# Side-chain replacements in a minibinder for a rhodanese domain

The target is a rhodanese domain-containing protein from Lachnoclostridium sp. An14.

Target sequence: MITGDLLDRWLDQGVPLLLADLRSREEYESGHLRGAVNVPFEELFGAAGEWRDGAELSDGLRELSGALRSLPPGAPLVFYCGRGAKSMRACGRLCRLGWPVADLAGGLLYYRGKYL

Starting binder: MTRREMFEKIAEDYVKDFKAIEVDVKSDPNKPIRIIKGKDEETGLYDAFVLILNSNGDMYYEYYEDATEEQLKEAIKKAKKLQ

A model of the two together, with the target as the first chain:
Amino acid sequence: MITGDLLDRWLDQGVPLLLADLRSREEYESGHLRGAVNVPFEELFGAAGEWRDGAELSDGLRELSGALRSLPPGAPLVFYCGRGAKSMRACGRLCRLGWPVADLAGGLLYYRGKYL
Amino acid sequence: MTRREMFEKIAEDYVKDFKAIEVDVKSDPNKPIRIIKGKDEETGLYDAFVLILNSNGDMYYEYYEDATEEQLKEAIKKAKKLQ
């Protein structure tokens, strides 16, 4: 997990990364971190997060995988949500599968940086 | 909000959102470890996060899926070494 200060440093320095907002489309359209794509948590993992390792990749996971391939090797996929719980769960699952993932600690609720 | 306060709030939010049980692990009072675990009643196995806040204020975790109690005990031992 990363803090808002570290995320701001990466964005300030132009570090190649993919920033993914796990909130609903309505929440995303009401305001989101600059440069984030919206991939709601349930589109990745189902409404109850029921997706498990060994299942076929969801359309959302395939999209994120494809976007990562267009970035330099080792570029992080950074998840965030409103409070950080969904992004931590997403990050924990994909880390086990070898994805280069990080999550914003505390989500947007605790973010005080300049990219919102 | 301090990083300690953020660490504890994240643990609380996860417990509420996933109906998990938080277990506080006493190792060093200035370097807390939290285990957030939920048990699958059908299998008796756990999904768990071991959260660590180190003395530098860095927050990190390890995720365990379908873990036994013995695997969680081993995860705690590993977490104490990382502090």
């Amino acid at each position: 997990m990363i803090t808002g200060d570290l995320l701001d440093r990466w964005l300030d320095q132009g570090v190649p990364l993919l920033l993914a907002d796990l909130r609903s489309r309505e929440e995303y359209e009401s305001g989101h971190l600059r440069g984030a794509v919206n991939v709601p948590f349930e589109e990745l993992f189902g409404a109850a997060g029921e997706w498990r390792d060994g299942a076929e990749l969801s359309d959302g996971l395939r999209e994120l995988s494809g976007a990562l391939r267009s970035l330099p090797p080792g570029a992080p996929l950074v998840f965030y949500c409103g409070r950080g719980a969904k992004s931590m769960r997403a990050c924990g699952r994909l880390c086990r599968l070898g994805w280069p993932v990080a999550d914003l600690a505390g989500g947007l609720l605790y973010y005080r940086g300049k990219y919102l | 909000m301090t990083r300690r306060e953020m660490f504890e709030k994240i643990a609380e939010d996860y417990v509420k959102d996933f109906k998990a049980i938080e277990v506080d692990v006493k190792s060093d009072p200035n370097k807390p470890i939290r285990i957030i675990k939920g048990k699958d009643e059908e299998t008796g196995l756990y999904d768990a996060f071991v959260l660590i806040l180190n003395s530098n204020g860095d927050m990190y975790y390890e995720y365990y899926e379908d873990a036994t109690e013995e695997q969680l005990k081993e995860a705690i031992k590993k977490a104490k070494k990382l502090q």

All structures and binding outcomes here are computed predictions, not measurements.

## Step 1: F18Q + Y60L + Y63M

In the starting binder, Phe18 on the first helix rests against target Arg89. On strand 4, Tyr60 grazes target Met1, and Tyr63 covers Gly92 and Arg93. Applied together, the replacements are predicted to favor binding, and the variant becomes the parent sequence.

Met63 adds target Arg89 and a backbone hydrogen bond to Arg96, while Gln18 makes only light contact and Leu60 none that lasts. Binder Tyr14 and Glu65 also gain polar contacts with Arg89. Methionine's flexibility may help, but its contribution is not isolated.

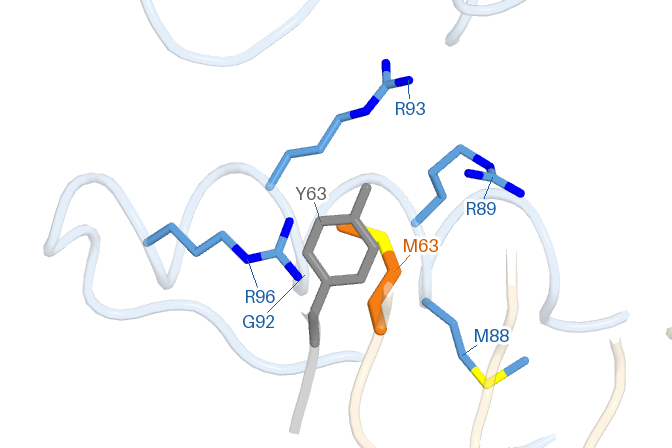
Y63M near target Arg89, Gly92, Arg93 and Arg96, with the old side chain gray, the new one orange and target residues blue. The close-ups each come from a single predicted structure, whose polar contacts are dashed; a bond that most other predictions lack is treated as absent in the text.

## Step 2: M63Y

Binder Met63 lies along target Arg89, Gly92, Arg93 and Arg96. With tyrosine restored, predicted affinity is far lower than that of the parent sequence, which is retained.

No reliable binding arrangement emerges. Since the starting binder accommodates Tyr63, the ring's cost probably depends on Gln18 or Leu60.

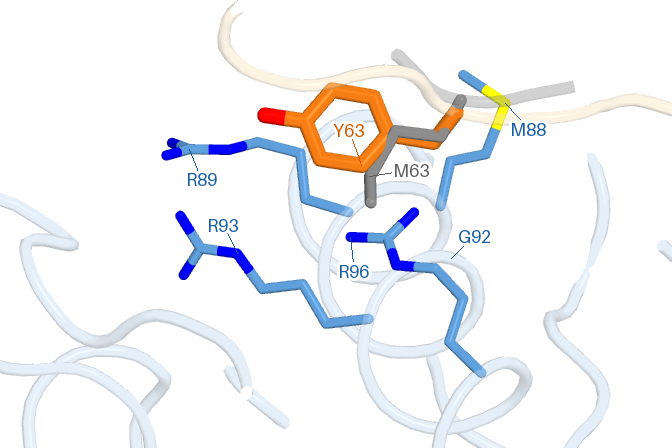
M63Y beside target Arg89, Gly92, Arg93 and Arg96.

## Step 3: D13N + Q18F + D47E

Binder Asp13 forms a salt bridge with target Arg83 and a hydrogen bond with Tyr110, Gln18 brushes Ala85 and Arg89, and Asp47 on strand 3 pairs with Arg52. The combination is expected to help binding and is carried forward.

Asn13 rests on target Arg83, whose salt bridge passes to binder Asp17. Phe18 covers target Ala85 and Arg89, and the longer Glu47 pairs with Arg89. That arginine offers both a greasy stem and a charged tip, so the ring and the acid may complement each other.

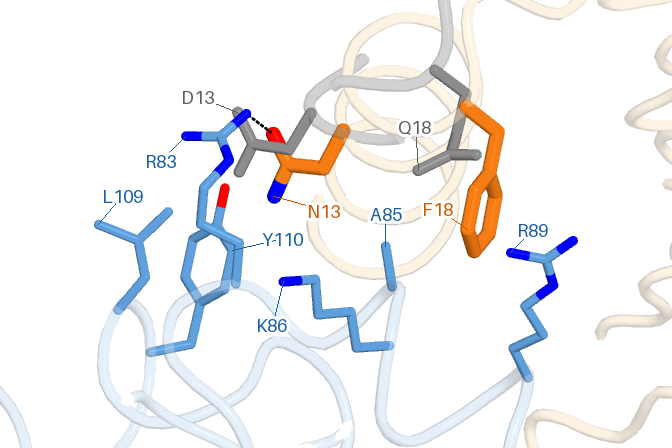
D13N and Q18F near target Arg83, Ala85, Arg89 and Tyr110.

## Step 4: N13D + I21A + Y61K

Binder Asn13 touches target Arg83, and Ile21 has no stable target contact. Tyr61 lies against target Met1, Met88, Cys91 and Asp103, hydrogen bonding to Asp103 and the Met88 backbone. These replacements reduce modelled binding and are discarded.

Lys61 keeps the same neighbors and forms a salt bridge with target Asp103, but loses the bond to Met88. Asp13 turns to target Tyr110, and Ala21 stays out of contact. A charge pair may compensate poorly for a ring on this largely nonpolar patch.

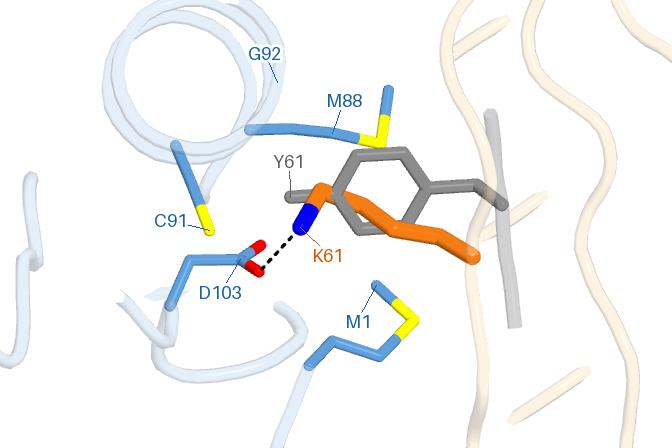
Y61K among target Met1, Met88, Cys91 and Asp103.

## Step 5: D17E + G38I + M63Y

Binder Asp17 pairs with target Arg83 and touches Ala85, Gly38 on strand 2 makes no steady contact, and Met63 meets Gly92, Arg93 and Arg96. The predicted interaction benefits, giving a new parent sequence.

Glu17 reaches target Lys86 for a salt bridge, Ile38 grazes Arg89, and Tyr63 covers Gly92, Arg93 and Arg96. Binder Phe18 extends to target Phe41, and binder Asp40 pairs with target Arg52. The contrast with step 2 suggests that tyrosine's value at 63 depends on the surrounding sequence.

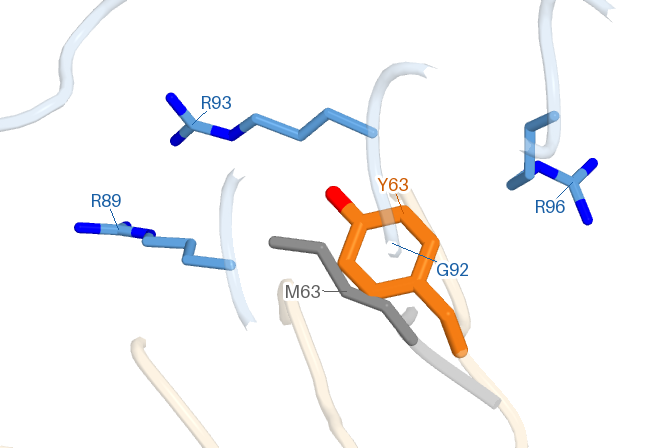
M63Y against target Gly92, Arg93 and Arg96.

## Step 6: R3M + M6Q + K9R

Near the binder's N terminus, Arg3 skims target Thr3, while Met6 and Lys9 lean on Tyr110. Applied to the parent sequence, the set is roughly binding-neutral in the prediction and is not adopted.

Met3 remains peripheral, Gln6 moves to target Ala105 and the Gly106 backbone, and Arg9 adds a hydrogen bond to Tyr110. Such exposed bonds may gain little over bonds to water.

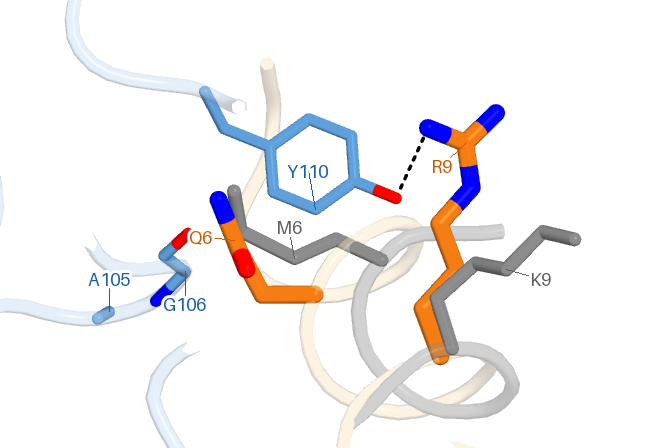
M6Q and K9R near target Ala105, Gly106 and Tyr110.

## Step 7: R3I + I10V + M59Q

Binder Arg3 lightly touches target Thr3, Ile10 sits against Met1 and Met88, and Met59 against Met1. The variant's computed affinity is lower, so the parent sequence stands.

Val10 and Gln59 keep their partners, Ile3 has none, and binder Tyr61 stops packing on target Asp103. Smaller or more polar side chains may cover the target's methionines less well, though the contacts barely show it.

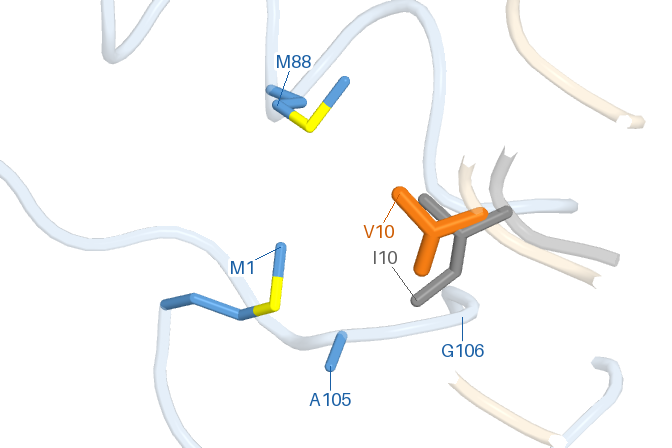
I10V beside target Met1 and Met88.

## Step 8: R34K + E47Q + L60Y

Binder Glu47 forms salt bridges with target Arg89 and Arg93, while Arg34 and Leu60 lack lasting target contacts. For this binder, the trio is predicted to hinder binding and is dropped.

Gln47 retains only a hydrogen bond to target Arg89, and Lys34 and Tyr60 remain out of contact. The lost charge is the likeliest cause.

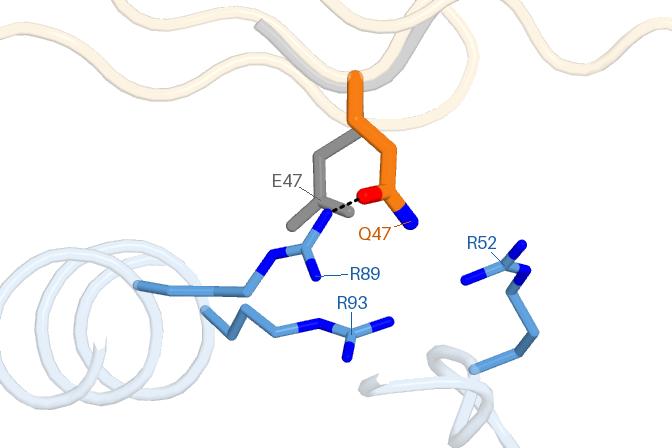
E47Q near target Arg89 and Arg93.

## Step 9: E65L

Binder Glu65, on strand 4, hydrogen bonds to the backbone of target Asp53 but lies close to its negative side chain. The replacement boosts predicted binding and enters the parent sequence.

Leu65 nestles against target Trp51, Arg52, Asp53 and Arg96, and binder Tyr14 regains a hydrogen bond to Arg89. Leucine probably relieves repulsion while adding nonpolar contact, although binder Asp66 now approaches target Asp53.

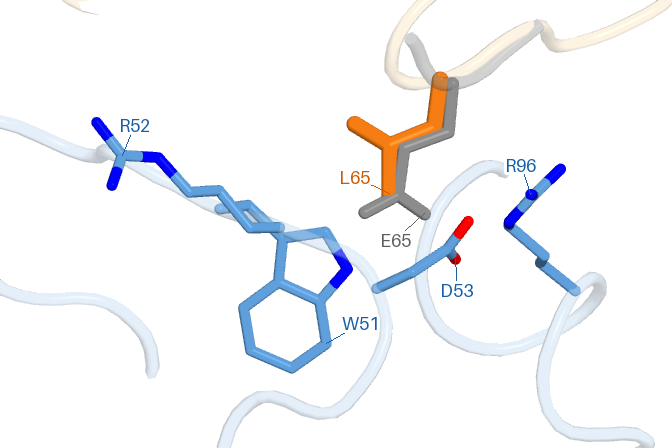
E65L among target Trp51, Arg52, Asp53 and Arg96.

## Step 10: F18I

Binder Phe18 spans target Phe41, Ala85, Lys86 and Arg89. The modelled interaction suffers greatly, and phenylalanine stays.

Ile18 reaches only target Arg89, and binder Ile10 shifts from target Met1 and Met88 to Gly106 and Tyr110. A short, branched side chain apparently cannot fill the ring's place, and the helix seems to settle differently.

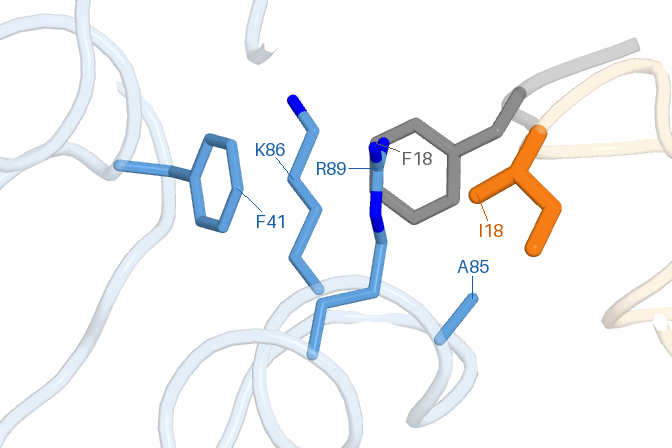
F18I near target Phe41, Ala85, Lys86 and Arg89.

## Step 11: M59Y

Binder Met59 rests on target Met1. Applied to the parent sequence, M59Y is predicted to be about binding-neutral and is not kept.

Tyr59 touches the same residue and finds no new partner, suggesting that this site accepts bulk without rewarding it.

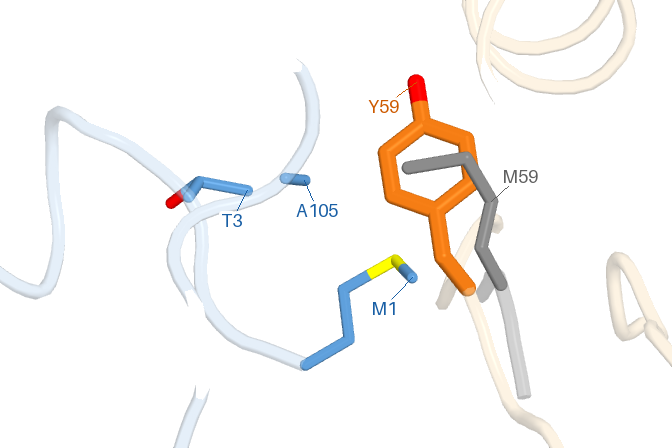
M59Y beside target Met1 and Thr3.

## Step 12: F18Y + I36V + E47L

Binder Phe18 contacts target Phe41, Ala85, Lys86 and Arg89, Ile36 grazes Met88, and Glu47 pairs with Arg89 and Arg93. Computed affinity is much lower, leaving the parent sequence unchanged.

The variant has no dependable placement on the target. Leucine cannot form the salt bridges of Glu47, a plausible cause, but the other replacements may contribute.

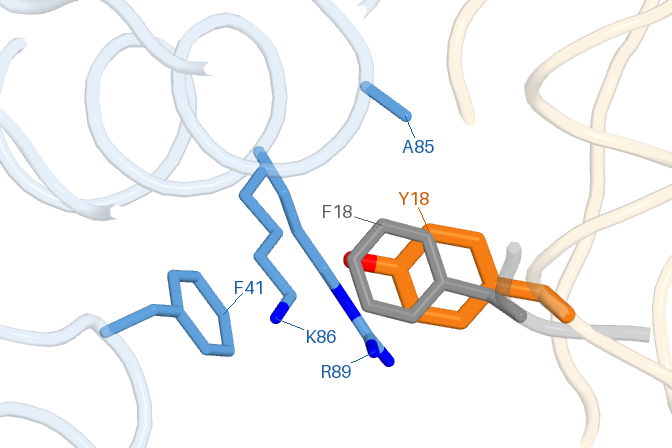
F18Y overlaid on the parent's pose, near target Phe41, Ala85, Lys86 and Arg89.

## Step 13: F49S + M59Q + L65Y

Binder Phe49, on strand 3, covers target Met88, Arg89 and Gly92. Met59 touches target Met1, and Leu65 meets Trp51, Arg52, Asp53 and Arg96. The set is expected to hinder binding severely and is discarded.

The complex cannot be modelled with confidence. Serine may leave a central gap and tyrosine may crowd position 65, but these effects cannot be separated.

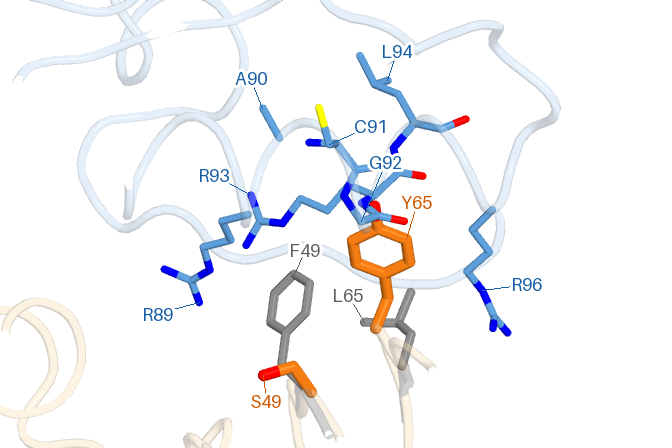
F49S and L65Y overlaid on the parent's pose, near target Arg89, Gly92 and Arg96.

## Step 14: I38T + D40N + F49E

Binder Ile38 brushes target Arg89, Asp40 pairs with Arg52 close to Glu50, and Phe49 covers Met88, Arg89 and Gly92. These replacements reduce predicted binding, and the parent sequence is retained.

Thr38 hydrogen bonds to target Arg89, and Glu49 forms a salt bridge with it but leaves Gly92. Both Asn40 and binder Glu42 lack the earlier bridges to target Arg52. The new polar contacts apparently do not offset the lost ring and charge pairs.

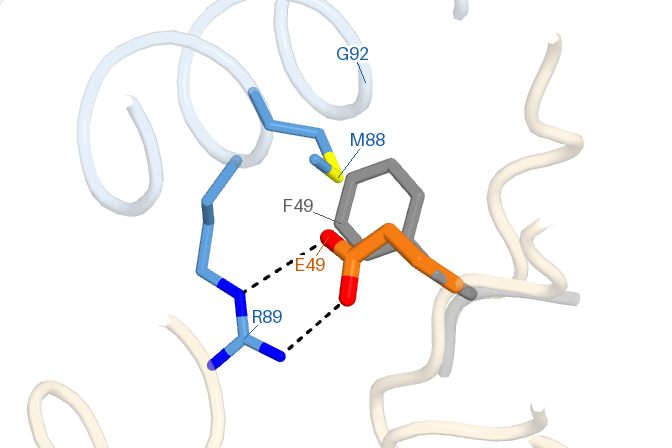
F49E against target Met88, Arg89 and Gly92.

## Step 15: I10M + F18Y + L65Q

Binder Ile10 touches target Met1 and Met88, Phe18 lies between Phe41 and the helix bearing Ala85, and Leu65 meets the Trp51 loop and Arg96. The predicted interaction is essentially unaffected, and the variant is not carried forward.

Met10 adds target Gly84 and Ala105, Tyr18 keeps only Ala85 and Arg89, and Gln65 leaves Trp51 but bonds to the Asp53 backbone. Gains and losses may cancel. Tyr18 is tolerated here, making it a less likely sole cause in step 12.

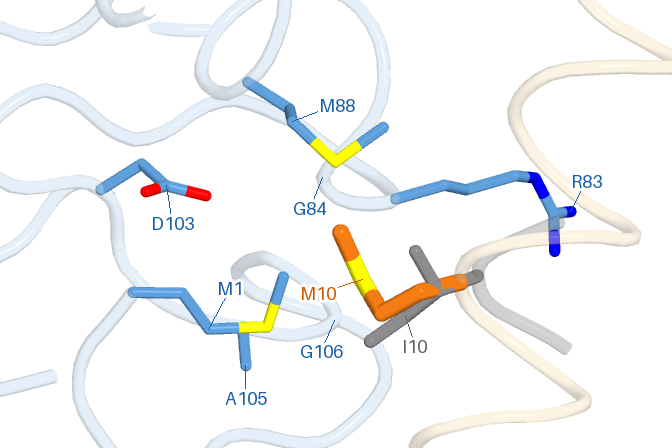
I10M near target Met1, Gly84, Met88 and Ala105.

## Step 16: E47Q

Binder Glu47 rests on target Arg89 and forms salt bridges with it and Arg93. Applied alone to the parent sequence, E47Q strongly disfavors predicted binding and is rejected.

No convincing complex is obtained. Glutamine nearly matches glutamate in shape, so the charge appears decisive, consistent with steps 8 and 12.

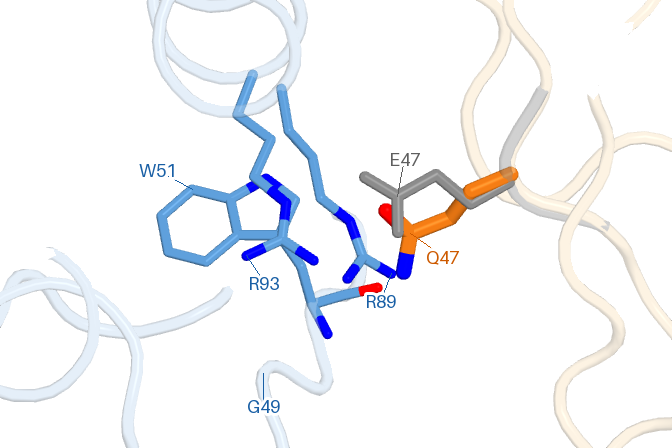
E47Q overlaid on the parent's pose, near target Arg89 and Arg93.

## Step 17: Y14N + I36Y + Y61N

Binder Tyr14 covers target Ala85, Met88 and Arg89, hydrogen bonding to the last. Ile36 grazes target Met88, and Tyr61 contacts Met1, Met88 and Asp103. Expected affinity is far lower, so the parent sequence remains.

Asn14 only skims target Ala85 and Met88, Tyr36 makes no stable contact, and Asn61 loses Asp103. Removing both rings probably leaves target Met88 poorly enclosed.

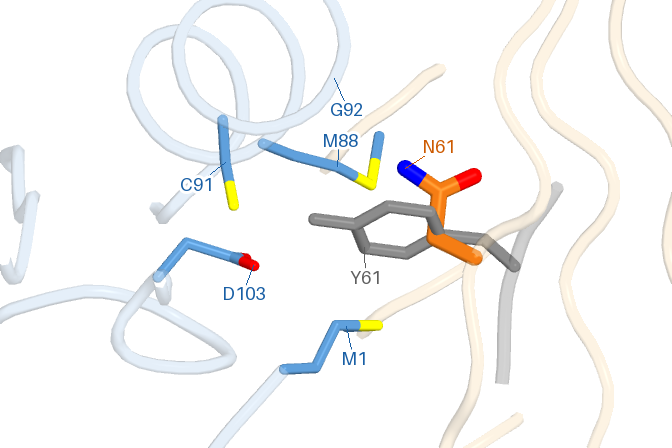
Y61N near target Met1, Met88 and Asp103.

## Step 18: N13D + E47Y + L65F

Binder Asn13 touches target Arg83, Glu47 pairs with Arg89 and Arg93, and Leu65 lies against the Trp51 loop and Arg96. For this binder, the combination greatly hinders modelled binding and is dropped.

The binding arrangement is too uncertain to interpret. Losing the charge at 47 could suffice, so little can be concluded about Asp13 or Phe65.

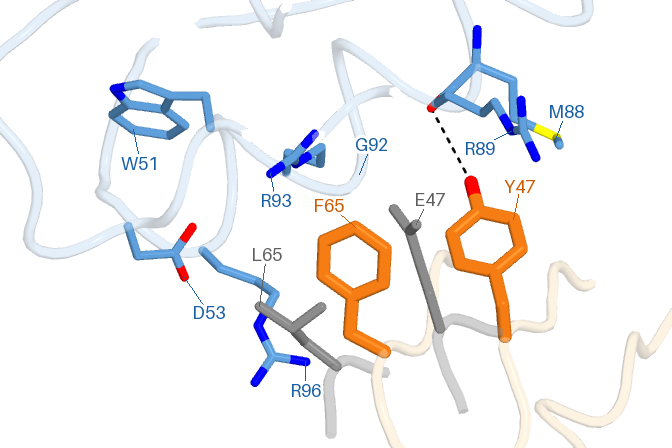
E47Y and L65F near target Trp51, Arg89, Arg93 and Arg96.

## The design and the target's preferences

The best design comes from step 9 and differs from the start by D13N + D17E + G38I + D47E + Y60L + E65L. Its predicted binding is far better, with a confidently modelled interface.

Final binder: MTRREMFEKIAENYVKEFKAIEVDVKSDPNKPIRIIKIKDEETGLYEAFVLILNSNGDMLYEYYLDATEEQLKEAIKKAKKLQ

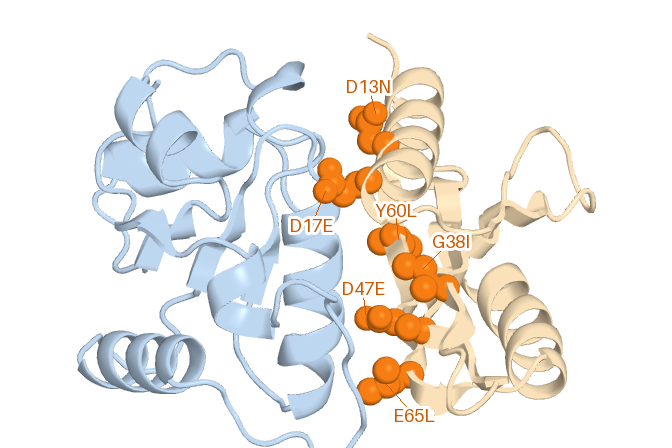
The final complex, with the target pale blue, the binder pale orange and side chains that differ from the start as orange spheres.

The predictions favor a binder that covers the target helix from Ala85 to Arg96 with large side chains and meets its positive charges with acids. Single replacements give the clearest support: glutamate at binder position 47 for target Arg89 and Arg93, phenylalanine over isoleucine at 18, and leucine over glutamate at 65, beside target Trp51 and Asp53.

Grouped replacements suggest keeping binder Tyr14, Phe49 and Tyr61 around target Met88, Glu17 opposite Lys86, and Asp40 opposite Arg52. Binder positions 10 and 59 appear to suit sizeable nonpolar residues, the choice of methionine or tyrosine at 63 depends on context, and the N-terminal edge seems tolerant. The predictions argue against neutralizing position 47, placing an acid at 65, or trading the central rings for small or charged side chains, even when a new salt bridge forms.